Designing a minibinder against an acylphosphatase

How does a protein grip a small greasy patch ringed by negative charges? This site on acylphosphatase from Methanoregulaceae offers nonpolar side chains to bury, but covering them also draws water away from nearby aspartates. The binder is a helical minibinder of 66 residues. All structures and binding effects here are computed, and none is measured.

Target sequence: MKKVLVRVRGRVQGVGFRYFVRDAAMIHGVTGWVKNNPDGSVSVAASGEEGILRDFLQDLWAKDDPIIRVNAMHTEWHDADNPGEGFEIRR

Starting binder: SPNRTVAEVVDELRRRLASFREVGASGEKIRSALRRARGAVGRATPEEKAALAALYHELKALERQQ

Predicted complex (target, then binder):
Amino acid sequence: MKKVLVRVRGRVQGVGFRYFVRDAAMIHGVTGWVKNNPDGSVSVAASGEEGILRDFLQDLWAKDDPIIRVNAMHTEWHDADNPGEGFEIRR
Amino acid sequence: SPNRTVAEVVDELRRRLASFREVGASGEKIRSALRRARGAVGRATPEEKAALAALYHELKALERQQ
Repeated sequence: MKKVLVRVRGRVQGVGFRYFVRDAAMIHGVTGWVKNNPDGSVSVAASGEEGILRDFLQDLWAKDDPIIRVNAMHTEWHDADNPGEGFEIRR
Repeated sequence: SPNRTVAEVVDELRRRLASFREVGASGEKIRSALRRARGAVGRATPEEKAALAALYHELKALERQQ
């Protein structure tokens, strides 16, 4: 079981990116949350099996979306003991 | 569309995937199918979610072959 903390930069606020992340998380079966940051970046926390998390992270580039544009992604990996339930959009 | 059930989306995507494998597909057609699957997942039952996830992974595998 692993956890990732991700900071995403680009055209990622006001363009539906948090809903995109939630839907991708639901498809992959990862748990966690996504939120907008005051500096225009987006933070994502996700827990799951490592292979599943790697596939989820690839989706976060949003290559199949015509509006969202991800320019940079910074990822930190951690061991995780207890994944929560669901995936939420935080304020 | 808001008038299409998740079961109908699953059936549509199954047909599209079979066609993509048989006669090929552009990257845009595959990406459109991926968006369709994600767009339905929020209103899916657990069984429908499993079906969408399976289709999604197969579509991603097909995309990688390009």

The patch includes target F20, A24, M26 and I27, flanked by target D23, D59 and the loop residue D64. Binder helices 2 and 3 face it. Each mutant is compared with the working design, the best binder so far. Residues belong to the binder unless marked as the target's.

Problem: V41 in helix 2 rests on target D23, M26 and I27, while L52 in helix 3 grazes target I27. Suppose V41F+L52F were present. Would this be a poorer binder?

Solution: Yes, a far poorer one is predicted. No reliable bound arrangement emerges. The rings may be too bulky, though neither swap is tested alone.

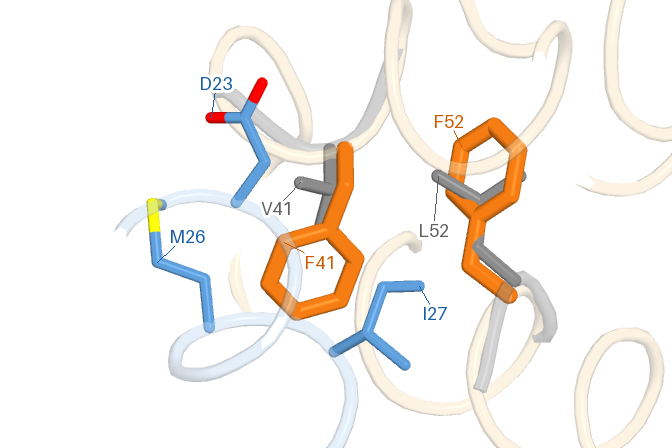
V41F+L52F, with old side chains in gray, new ones in orange, and target D23, M26 and I27 in blue. Only one of the repeated predictions is pictured each time, with dashes for its possible hydrogen bonds; only those that persist from model to model count as bonds in the text.

Problem: R21 in helix 1 has no lasting target contact. Does the binder bind better with R21Q?

Solution: No, predicted binding is about the same. Q21 also stays off the target. Elsewhere, K49 meets target M26, while R35 loses its hydrogen bond and R38 its salt bridge to target D64. The contacts do not readily explain the tie.

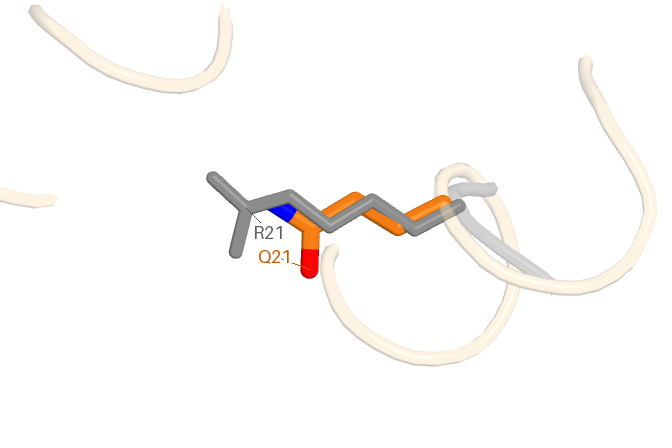
R21Q, with no target residue near enough to draw.

Problem: E22, also in helix 1, makes no steady contact. Would E22R be preferred over the working design?

Solution: No, neither is expected to bind better. R22 finds no partner either, which probably explains why reversing the charge matters little.

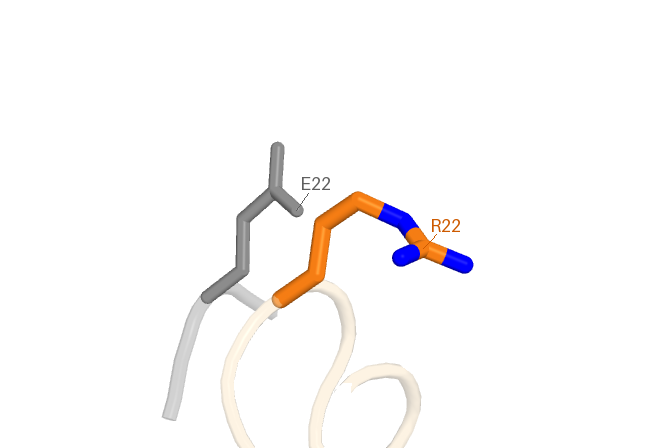
E22R, with no target residue in range.

Problem: R38 in helix 2 lies against target F20 and A24 and forms a salt bridge with target D64. What happens to binding with R38M?

Solution: Predicted binding decreases. M38 touches target F20, A24, I27 and D59 but cannot form the bridge. The binder shifts, gaining salt bridges elsewhere while R31 loses its contact and R35 its hydrogen bond with target D64. Extra nonpolar contact seems a poor substitute for holding that loop.

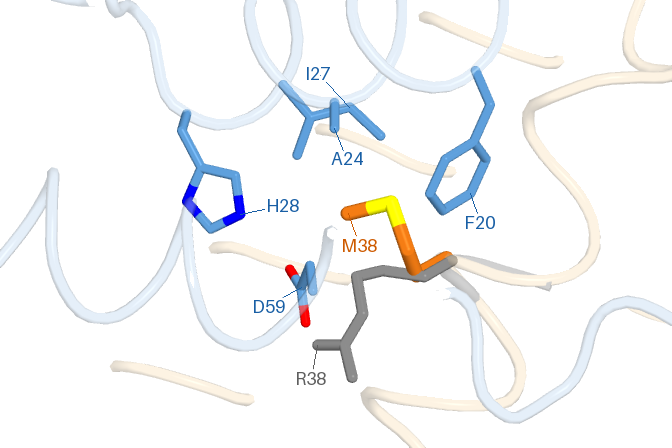
R38M with target F20, A24, I27, H28 and D59.

Problem: Loop residue G42 brushes target M26, and K60 in helix 3 pairs with target D59. Tag G42D+K60R as better, worse or tie.

Solution: A predicted tie. D42 forms a salt bridge with target R22, and R60 bridges target D59 and D64. The cost of taking these charges out of water may cancel their attraction.

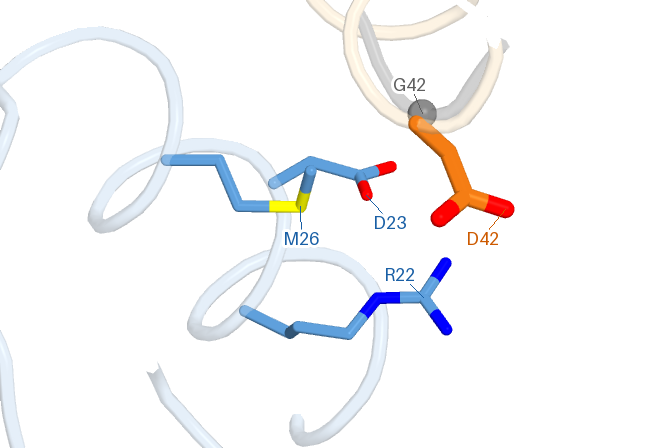
G42D with target R22, D23 and M26.

Problem: R35 in helix 2 leans on target D64 and hydrogen-bonds to its backbone. Would the binder bind better or worse after R35E?

Solution: Much worse, by prediction, with no dependable placement on the target. A glutamate side chain cannot donate that hydrogen bond and is probably repelled by the acidic loop.

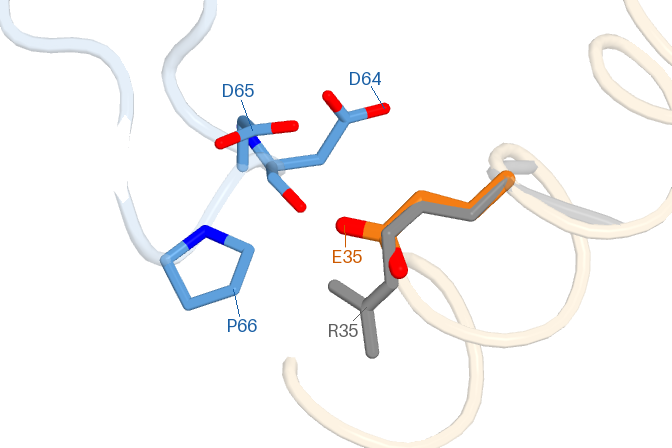
R35E with target D64, D65 and P66.

Problem: L34 in helix 2 only just reaches target D64. Suppose L34I were present. Would this be a poorer binder?

Solution: No, a better one is predicted. I34 settles against target D64, and R38 adds contact with target D23. Branching closer to the backbone may fit this space more snugly. L34I enters the working design.

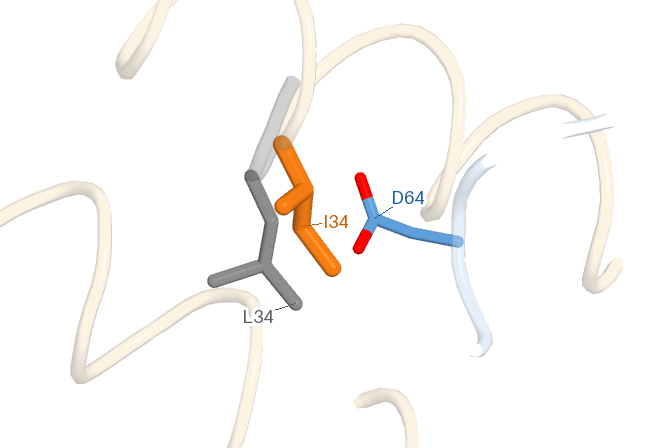
L34I with target D64.

Problem: In helix 3, Y56 lies against target I27 and D59, hydrogen-bonding to the latter, while H57 skims target I27 and H28. Does the binder bind better with Y56L+H57D?

Solution: No, modelled binding is far worse, and no convincing complex forms. Leucine lacks tyrosine's ring and hydroxyl, and aspartate adds negative charge near an acidic surface. Either could be responsible.

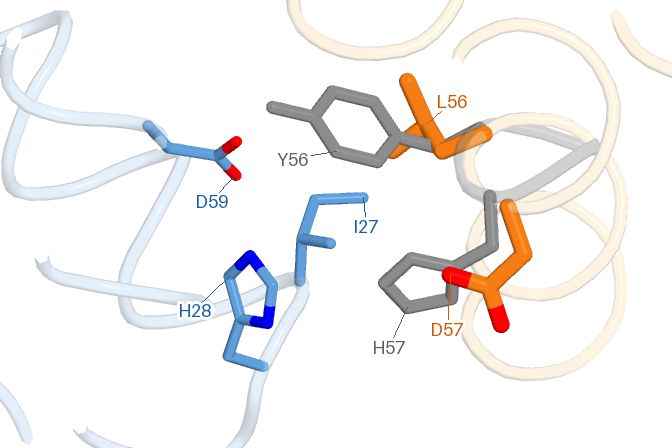
Y56L+H57D with target I27, H28 and D59.

Problem: R35 now touches target P66 as well as holding target D64. Would R35H be preferred over the working design?

Solution: No, the working design is expected to bind far better. The mutant cannot be placed with confidence. Since both glutamate and the mostly neutral histidine fare badly, arginine's reach and positive charge probably matter.

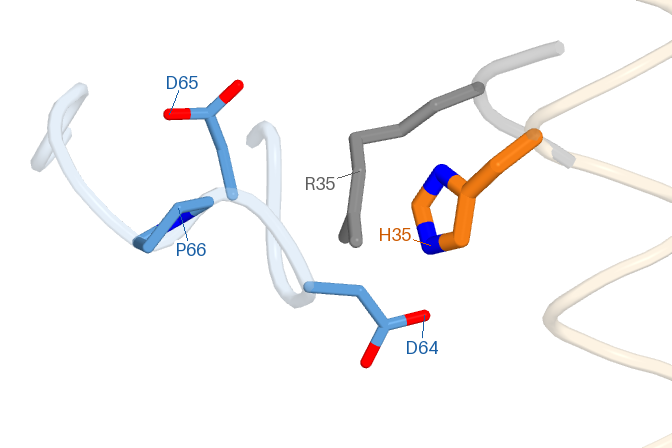
R35H with target D64, D65 and P66.

Problem: Neither R4, in a loop, nor A50, in helix 3, keeps contact with the target. What happens to binding with R4E+A50K?

Solution: Predicted binding increases. Neither new residue engages the target, but K49 now rests on target M26. The effect may be indirect and cannot be assigned to one swap. Both join the working design.

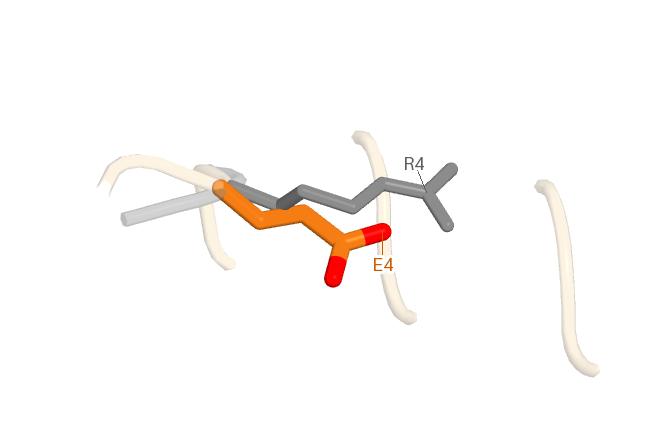
R4E, with no target residue close enough to show.

Problem: I34 touches target D64, and V41 covers target D23, M26 and I27. Tag I34N+V41M as better, worse or tie.

Solution: Worse, as modelled. M41 keeps valine's partners, but N34 lets go of the target. The binder shifts, and although R38 gains contacts, R31 and R35 leave target D64. Losing the loop may again be the cost, whichever swap causes it.

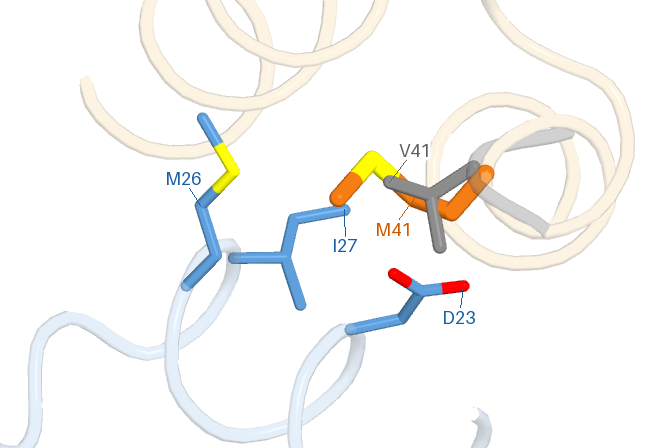
V41M with target D23, M26 and I27.

Problem: V9 in helix 1 has no regular partner on the target. Would the binder bind better or worse after V9I?

Solution: Neither, as predicted binding is similar. I9 makes no steady contact, so the extra carbon probably leaves the interface undisturbed.

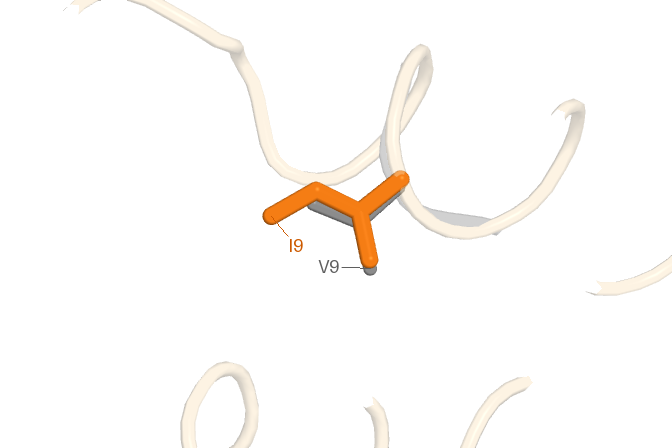
V9I, with no target residue nearby.

Problem: G42 now lightly touches target D23 and M26. Suppose G42S were present. Would this be a poorer binder?

Solution: No, a better one is expected. S42 sits against target M26, suggesting that a small side chain fills space glycine leaves open. G42S is carried forward.

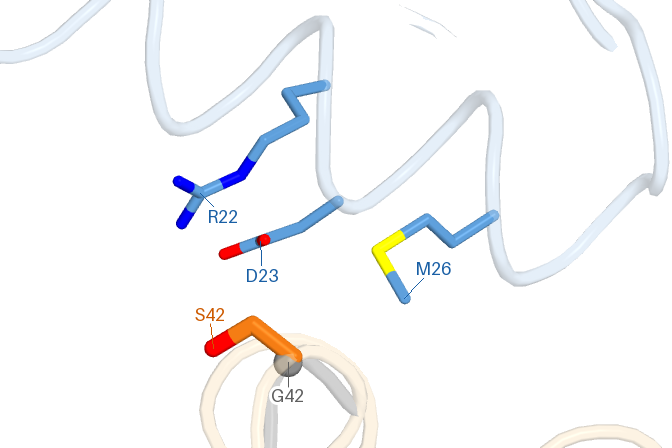
G42S with target R22, D23 and M26.

Problem: I34 meets target D64, and V41 meets target D23, M26 and I27. Does the binder bind better with I34F+V41K?

Solution: No, computed binding is much worse, with no trustworthy bound structure. The ring may crowd the target's loop, or lysine may bury a charge against the nonpolar patch.

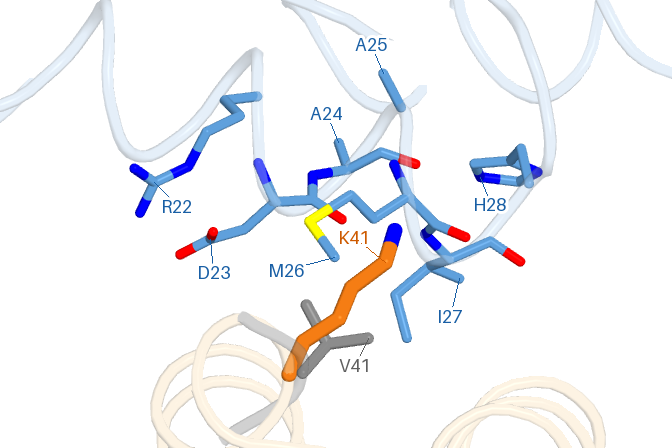
V41K with nearby target residues, including D23, M26 and I27.

Problem: R38 spans target F20, D23 and A24 and bridges to target D64, while K49 in helix 3 touches target M26. Would R38M+K49R be preferred over the working design?

Solution: No, the working design is predicted to bind far better. R49 stays on target M26, and M38 touches target D23, A24 and I27. The bridge is gone, along with I34's contact and R35's hydrogen bond to target D64. R38M probably contributes, given its earlier result alone, but the share due to K49R is unknown.

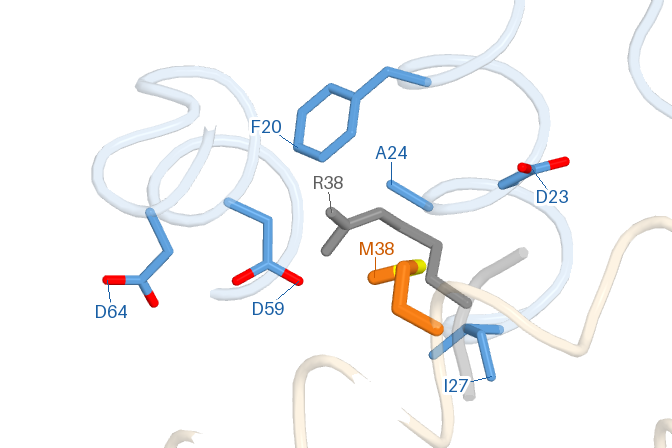
R38M with target F20, D23, A24, I27, D59 and D64.

Problem: A53 in helix 3 grazes target I27, while Y56 covers target I27 and hydrogen-bonds to target D59. What happens to binding with A53M+Y56K?

Solution: Predicted binding falls sharply, leaving the binder's placement uncertain. Lysine could pair with an aspartate but lacks tyrosine's flat face, and methionine may crowd the interface. The two effects cannot be separated.

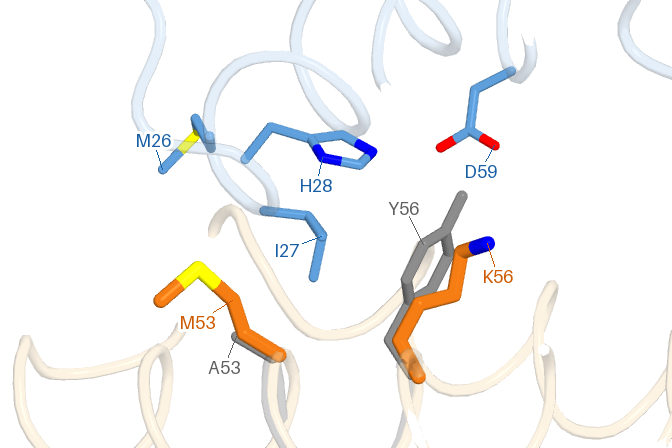
A53M+Y56K with target M26, I27, H28 and D59.

Problem: R38 still lies across target F20, D23 and A24 and pairs with target D64. Tag R38H as better, worse or tie.

Solution: Far worse in the prediction, which yields no credible complex. Like methionine, histidine probably cannot supply the long, positively charged reach to target D64.

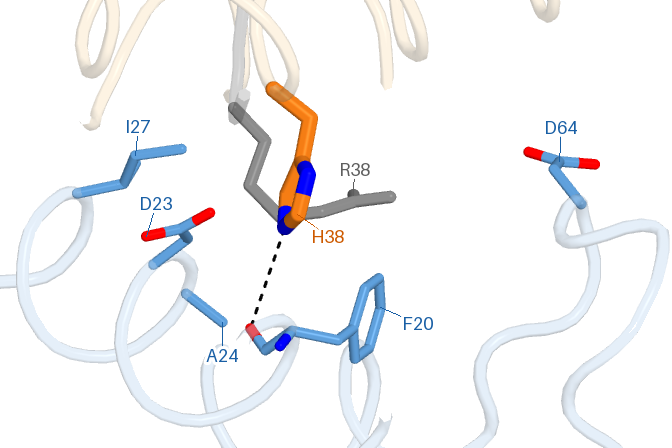
R38H with target F20, D23, A24, I27 and D64.

The best design overall carries R4E+L34I+G42S+A50K. It is predicted to bind far better than the starting binder, with a confidently modelled interface.

Final binder: SPNETVAEVVDELRRRLASFREVGASGEKIRSAIRRARGAVSRATPEEKKALAALYHELKALERQQ

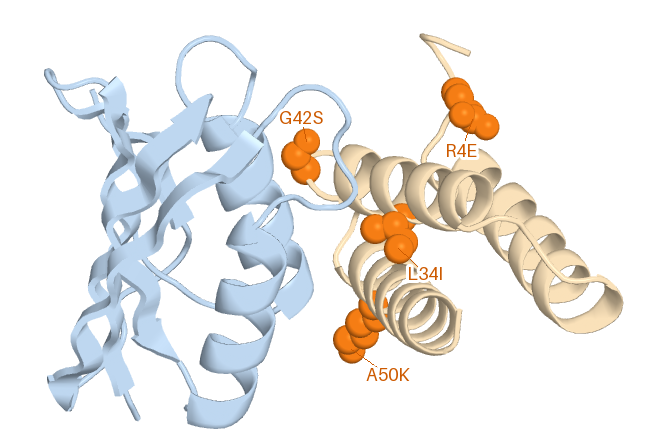
The final complex, with the target in pale blue, the binder in pale orange and side chains that differ from the start as orange spheres.

The predictions favor a binder that covers the nonpolar patch while holding the loop at target D64. The clearest requirements are arginines at positions 35 and 38, one donating a hydrogen bond to the loop's backbone and the other lying across the patch to form a salt bridge. Isoleucine is favored over leucine at 34, and serine over glycine at 42. Compact, nonpolar V41 and aromatic, hydrogen-bonding Y56 also appear worth keeping, although they are changed only in double mutants. R31, K49 and K60 complete the interface, and R4E+A50K helps as a pair from outside it.

The predictions disfavor replacing either key arginine with the neutral or acidic residues tried, as well as paired swaps that put bulk or charge at 41 or remove Y56. Extra salt bridges bring no assured gain, and the swaps tried in helix 1 make little predicted difference.